# Nanobody variants against an OmpR/PhoB-type domain

A methionine at the end of a helix marked the binding site on this OmpR/PhoB-type domain-containing protein from Bacillota, offering the starting nanobody both a nonpolar side chain and a backbone hydrogen bond. All structures and changes in binding were computed, and none was checked experimentally.

Target: MEYRRVIVHEQEIALTVKEFDILVLLIMNPGRVFTYEVIMDLVWNEDYTYYSRKAINNHVSNLRKKLKTEPGDPDYIKSVTGIGYKFALP

Starting nanobody: ELQLVESGGGLVQAGGSLTVSCAASGRTSEILVMGWSRQAPGKERELVAVIAVGGIIFYADTVKGRFTISRDNAKNTLYLQMNSLKPEDTAMYYCAAKYFDPNEPPYWGQGTQVTVSG

Co-folded model of the target and the binder:
Amino acid sequence: MEYRRVIVHEQEIALTVKEFDILVLLIMNPGRVFTYEVIMDLVWNEDYTYYSRKAINNHVSNLRKKLKTEPGDPDYIKSVTGIGYKFALP
Amino acid sequence: ELQLVESGGGLVQAGGSLTVSCAASGRTSEILVMGWSRQAPGKERELVAVIAVGGIIFYADTVKGRFTISRDNAKNTLYLQMNSLKPEDTAMYYCAAKYFDPNEPPYWGQGTQVTVSG
Repeated sequence: MEYRRVIVHEQEIALTVKEFDILVLLIMNPGRVFTYEVIMDLVWNEDYTYYSRKAINNHVSNLRKKLKTEPGDPDYIKSVTGIGYKFALP
Repeated sequence: ELQLVESGGGLVQAGGSLTVSCAASGRTSEILVMGWSRQAPGKERELVAVIAVGGIIFYADTVKGRFTISRDNAKNTLYLQMNSLKPEDTAMYYCAAKYFDPNEPPYWGQGTQVTVSG
């Protein structure tokens, strides 16, 4: 299984390739809403299907958990209900 | 208006080390993401290292373990410490910053040349 290393608060964390690609997509385009369809296209290079939202949500859930290395860390990955995700200040 | 000025580039032998700096001036508050990108002749600009809010740091695979990004908030200066340099690291190194406002464009410096010989 291939992993990507990210540092959060001077601690190394391991992200899967999909978790890392989602992080990079969002963090490098702050404030921009990426729809489920766009995330599926850019990260998976696949057409959007009725299973895609669950797959994306599961990866984002894992990503959020891994980015929280300290109590009180804010969640910078914001859900835009029914649409997708963005990286923004809380 | 944000200005980014890179410095510290130069000629270094393979296996050597070099630190490049990026001094930020002007509207330095509310920057969400800063980073280094590089462009070698005839190639597209590629991301090298990123430092973002929440203490988040990541590197391109090609430089991990050799390069270290850091930021001195008191001096508003971004650093890239480059160790174990290879000829393929030869490039113009650019500092970049993005605000949290999605309507703001990314800001780029003019670049500093790093040349690795041998």

Numbering is sequential along each chain, without an antibody scheme. Each variant was compared with the working design, the best so far, and substitutions were carried forward only where stated.

## Gly54Asn and Lys98Arg

Gly54Asn in CDR2 with Lys98Arg in CDR3 ranked far lower than the start. Gly54 had hydrogen-bonded through its backbone to target His9, while Lys98 had bonded to the backbone of target Met28. The variant could not be placed reliably, leaving the cause unresolved.

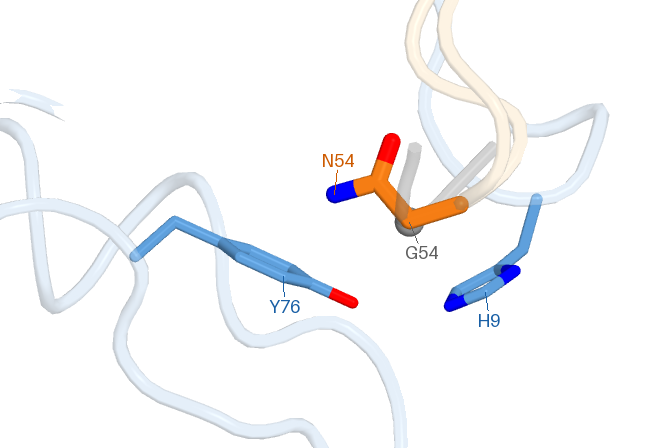
Gly54Asn is overlaid on the earlier pose near target His9 and Tyr76, with the old residue gray, the new orange and the target blue. The close-ups each come from a single predicted structure, whose polar contacts are dashed; the text goes by what most predictions agree on, which may be fewer bonds.

## Phe58Leu

Phe58Leu in CDR2 was predicted to be harmful. The ring had rested against target Val6, Phe20, Val24 and Ile27. Leucine reached target Leu23 but lost Phe20 and Val24, suggesting that it covered this hydrophobic patch less well.

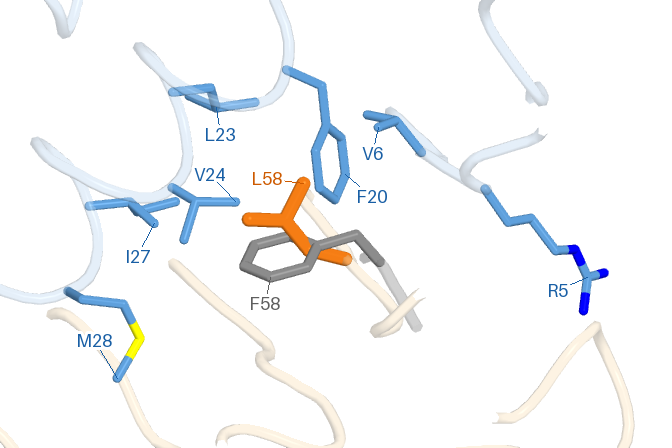
Phe58Leu is shown with target Val6, Phe20, Leu23, Val24 and Ile27.

## Gly54Tyr

Gly54Tyr ranked much lower. Tyrosine reached target Val8, Leu23, Leu67, Tyr76 and Phe87, but the nanobody shifted and its Gly55 lost a backbone hydrogen bond to target His9. The ring apparently fitted only by displacing the loop.

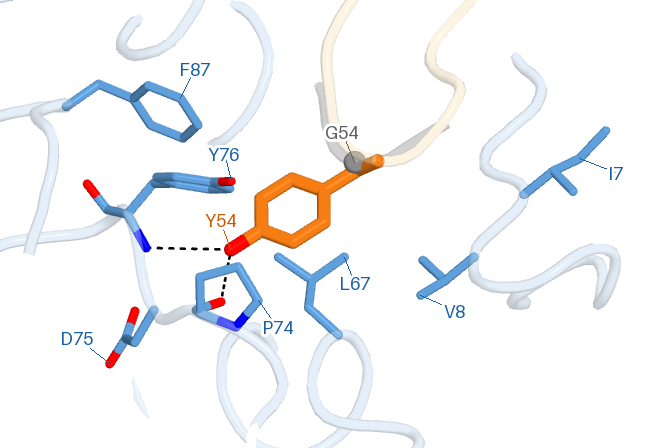
Gly54Tyr appears near target Val8, Tyr76 and Phe87, with the old binder overlaid on the new pose.

## Ile57Thr and Lys98Leu

Together, Ile57Thr and Lys98Leu were predicted to be very harmful. Ile57 in CDR2 had met target Ile7 through packing and backbone pairing. Threonine offers less nonpolar surface, and leucine cannot make lysine's side-chain hydrogen bond, but without a dependable pose neither explanation could be checked.

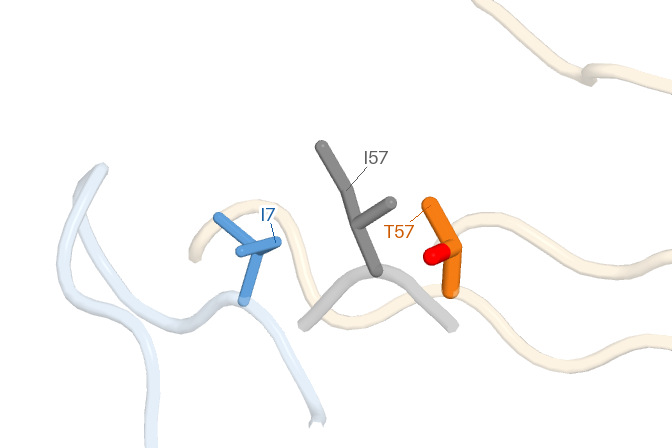
Ile57Thr is shown beside target Ile7.

## Phe58Tyr and Pro102Lys

The variant carrying Phe58Tyr and Pro102Lys ranked far lower. It added a hydroxyl to the ring on the hydrophobic patch, and a charge where CDR3 had touched target Gly31. No convincing arrangement of the complex emerged to separate their effects.

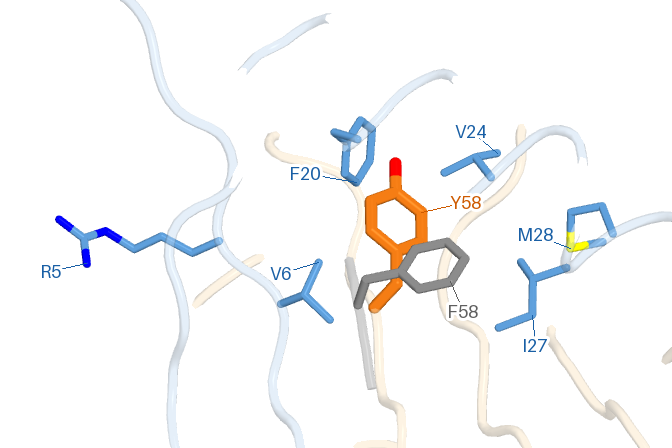
Phe58Tyr is shown with target Phe20, Val24 and Ile27.

## Lys98Arg and Pro102Asn

Lys98Arg with Pro102Asn ranked higher, and both entered the working design. Arginine preserved the hydrogen bond to target Met28 and the packing against Met28 and Pro30. Asn102 only grazed target Pro30, where proline had contacted Gly31, and framework Leu47 gained contact with target Met28. Neither substitution could be credited alone.

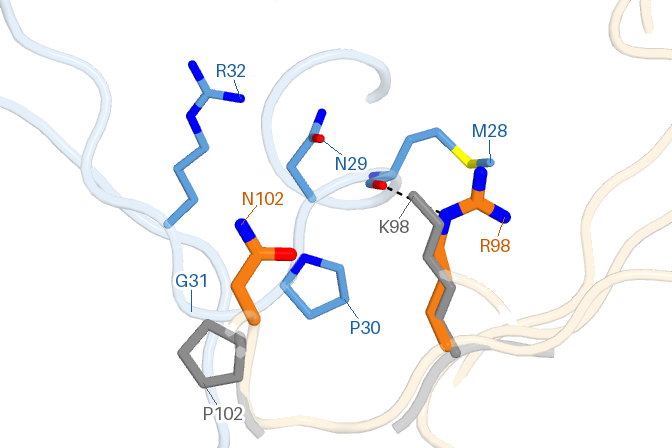
Lys98Arg and Pro102Asn are shown along target Met28 to Arg32.

## Gly55Tyr

Gly55Tyr in CDR2 was predicted to be helpful and was kept. The backbone bond to target His9 remained, while the new ring lay against target Val8, His9 and Tyr76. This packing probably outweighed the loss of binder Gly54's hydrogen bond and of binder Ile56's packing on target Ile27.

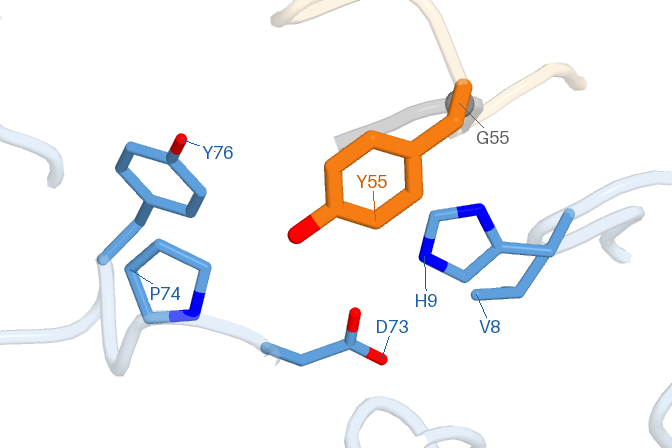
Gly55Tyr is shown among target Val8, His9 and Tyr76.

## Ile56Val

Ile56Val in CDR2 ranked far lower. Isoleucine had only brushed the target, yet with valine the nanobody moved. Val56 paired with the backbone of target Ile7, Tyr55 lost its bond to target His9, and binder Leu47 and Val50 left target Met28. Isoleucine may therefore have supported the loop's shape.

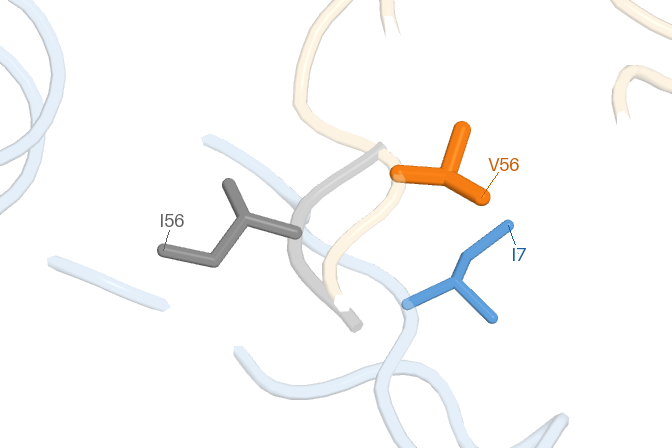
Ile56Val appears beside target Ile7, with the old binder overlaid on the new pose.

## Phe58Tyr and Asn102Asp

Combining Phe58Tyr with Asn102Asp lowered the ranking. Tyrosine retained target Phe20 but lost Val24 and Ile27. Aspartate kept target Gly31 and added the oppositely charged Arg32, although any benefit was insufficient to make the pair favorable.

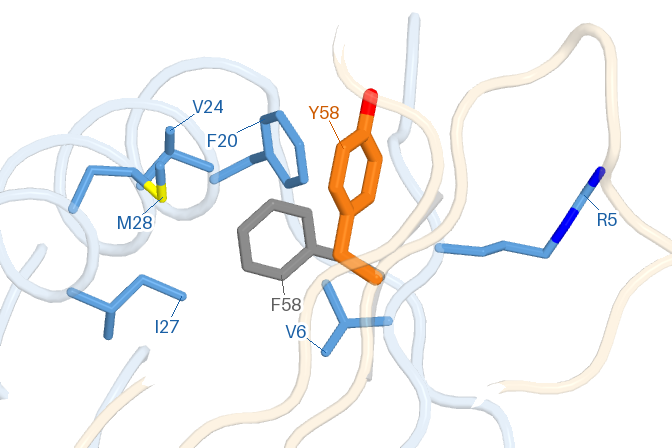
Phe58Tyr is drawn near target Phe20, Val24 and Ile27.

## Tyr55Leu

Tyr55Leu was predicted to be strongly harmful. Leucine still touched target His9 but lost the backbone bond to it, along with target Val8 and Tyr76. A branched aliphatic group seemed unable to span the surface covered by the ring.

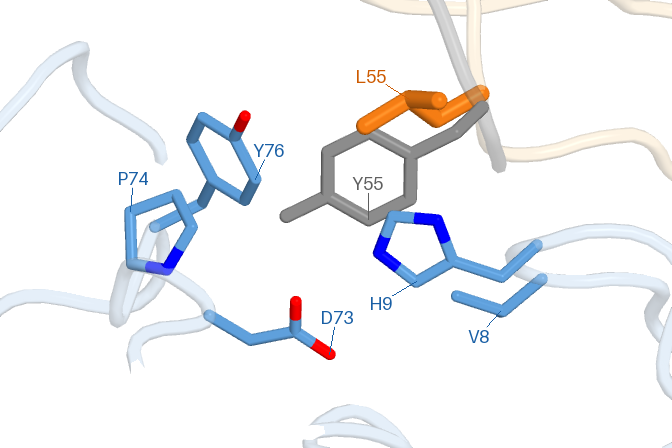
Tyr55Leu is shown with target Val8, His9 and Tyr76.

## Phe100Ile

Phe100Ile in CDR3 was predicted to be harmless, ranking about level, and was not adopted. Both side chains contacted target Leu89, so either hydrophobic group apparently sufficed in this background, even though binder Val33 lost contact with target Ile27.

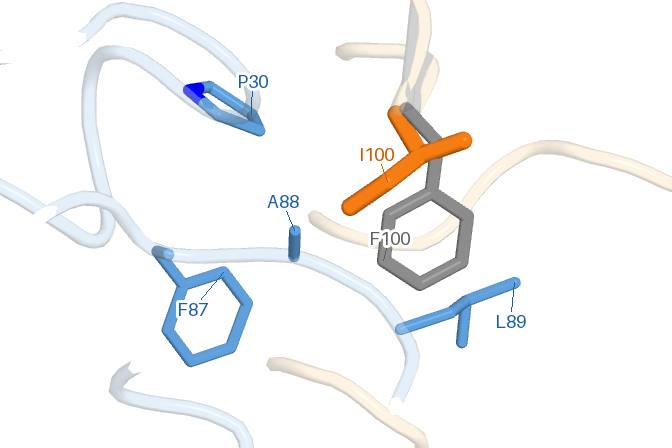
Phe100Ile is shown near target Phe87 and Leu89.

## Phe58Leu and Arg98Ser

Phe58Leu paired with Arg98Ser ranked lower. Leucine traded target Val24 for Val6 and Leu23. Serine kept target Pro30 but lost both the packing and the hydrogen bond at Met28, presumably for lack of reach. Either substitution could have contributed.

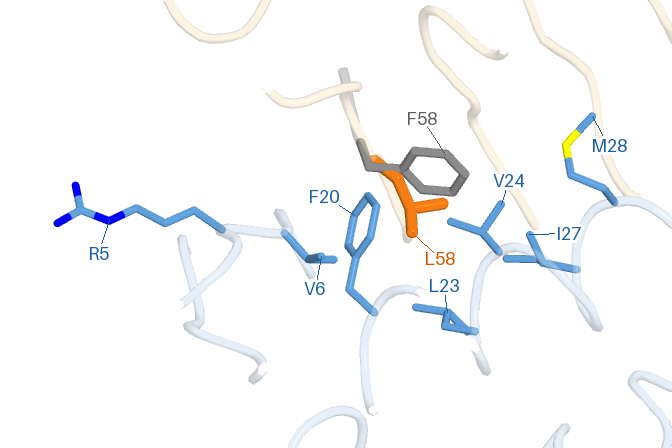
Phe58Leu is drawn among target Val6, Phe20, Leu23 and Val24.

## Phe58Tyr

On its own, Phe58Tyr ranked far lower. Phenylalanine had engaged target Phe20, Val24 and Ile27, whereas tyrosine held no consistent contact. The nonpolar patch probably offered the added hydroxyl no partner to repay the cost of burial.

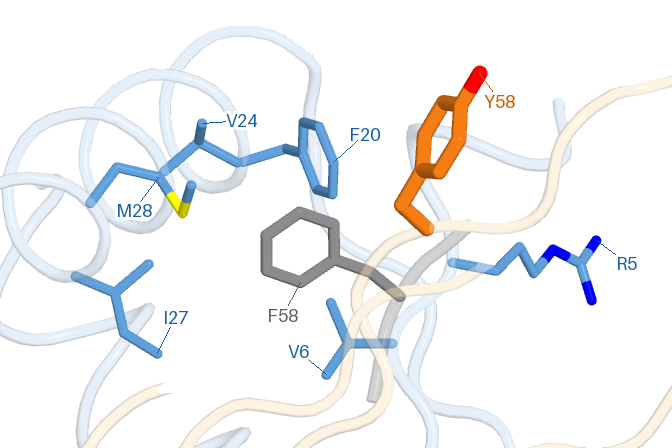
Phe58Tyr appears alongside target Phe20, Val24 and Ile27.

## Tyr55Lys

A large drop in rank followed Tyr55Lys. Lysine preserved the packing and backbone bond at target His9 but lost Val8 and Tyr76, and binder Val53 left target Phe87. As with leucine, the result pointed to the value of the ring's broad packing.

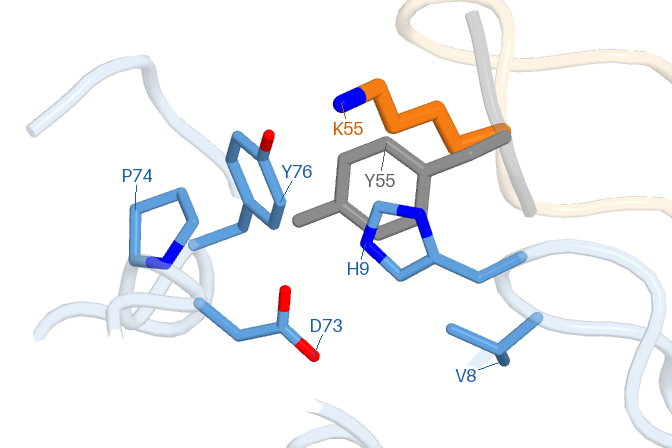
Tyr55Lys is shown with target Val8, His9 and Tyr76.

## Leu32Ala

Leu32Ala in CDR1 ranked higher and joined the working design. Alanine kept target Pro30 and gave up Phe87, while binder Phe100 gained target Tyr76 and Phe87. The smaller side chain may have made room for the CDR3 ring.

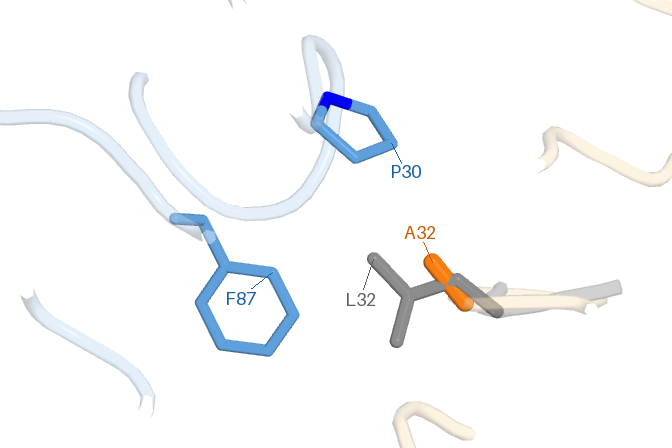
Leu32Ala is shown beside target Pro30 and Phe87.

## Val53Trp

Val53Trp in CDR2 was predicted to be very harmful. Tryptophan retained target Tyr76 and Phe87 and added Ile27, Ala88 and Leu89. The contacts did not explain the decline, though crowding was possible.

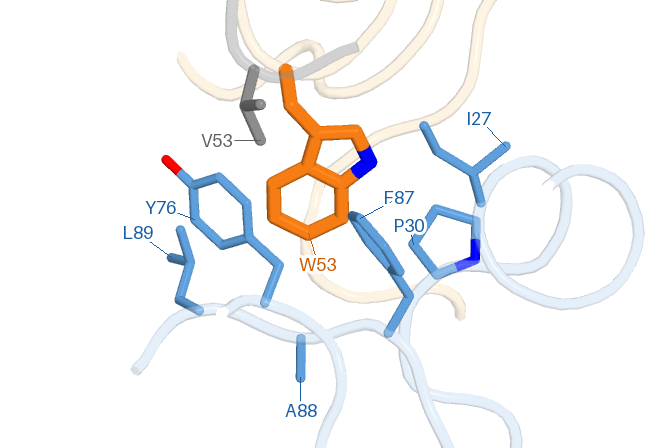
Val53Trp is shown among target Ile27, Tyr76, Phe87 and Leu89.

## Val53Pro

Val53Pro ranked much lower. Proline touched the same target residues as valine, but binder Tyr55 came away from target Val8 and Tyr76. Its constrained backbone may have reshaped CDR2.

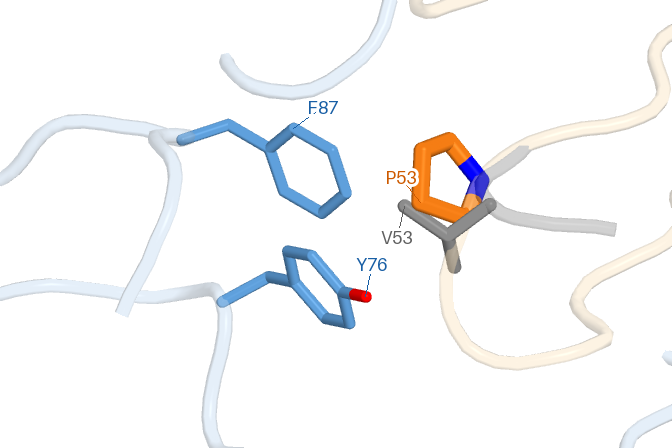
Val53Pro is shown with target Tyr76 and Phe87.

## Phe58Tyr and Arg98Ala

Phe58Tyr with Arg98Ala was predicted to be strongly harmful. Tyrosine lost target Val24, and alanine could not hydrogen-bond to target Met28 as arginine had. Since Phe58Tyr had already fared badly alone, alanine's share remained uncertain.

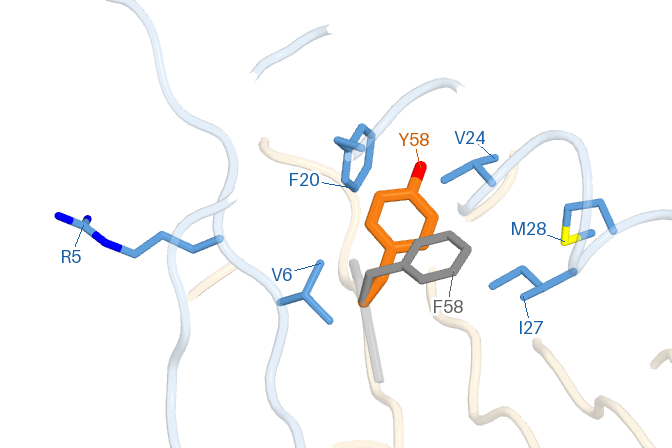
Phe58Tyr is drawn with target Phe20, Val24 and Met28.

## Val33Pro and Tyr55Gly

Val33Pro in CDR1 together with Tyr55Gly ranked far lower. Proline exchanged target Ile27 for Met28, while glycine lost target Val8, His9 and Tyr76 and only skimmed Ile7. Removing the ring plausibly mattered, but proline's effect was not isolated.

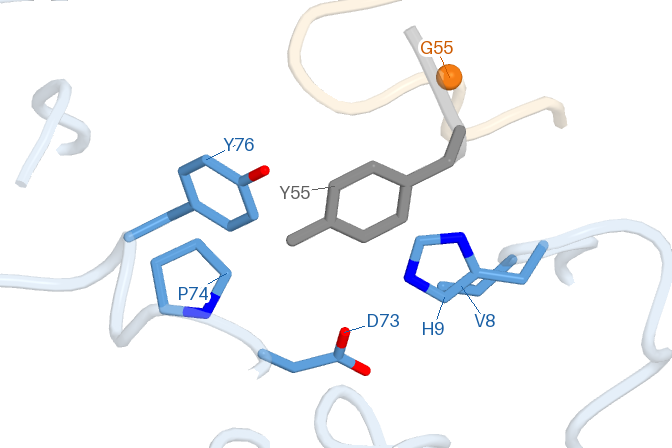
Tyr55Gly is shown near target Val8, His9 and Tyr76.

## Final design: Leu32Ala, Gly55Tyr, Lys98Arg and Pro102Asn

The best design carried these four substitutions, ranked far higher than the start and had a confidently predicted interface.

Final nanobody: ELQLVESGGGLVQAGGSLTVSCAASGRTSEIAVMGWSRQAPGKERELVAVIAVGYIIFYADTVKGRFTISRDNAKNTLYLQMNSLKPEDTAMYYCAARYFDNNEPPYWGQGTQVTVSG

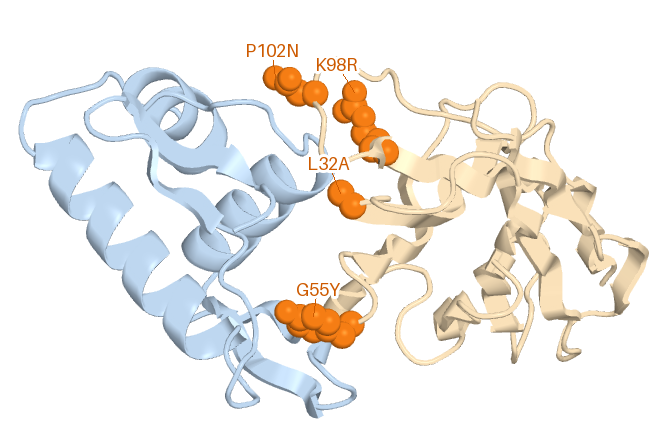
The final complex is shown with the target pale blue, the binder pale orange and the side chains that differ from the start as orange spheres.

## What the predictions favored

The predictions favored a largely hydrophobic interface led by CDR2, with binder Tyr55 and Ile57 bonded to the backbone of target His9 and Ile7. The preferred side chains were tyrosine at 55 across target Val8, His9 and Tyr76, phenylalanine at 58 on target Phe20 and Val24, and a compact valine at 53 against target Tyr76 and Phe87.

Elsewhere in the binder, they favored a long hydrogen-bond donor at 98 for the backbone of target Met28, a small residue at 32 and a hydrophobic one at 100. Asn102 was favored in combination with Arg98, but was never assessed alone.

They disfavored a hydroxyl or a smaller aliphatic group at binder position 58, loss of the ring at 55, tryptophan or proline at 53, bulk at Gly54 and shortening of Ile56. Added contacts alone did not ensure better predicted binding, particularly when the nanobody shifted to make them.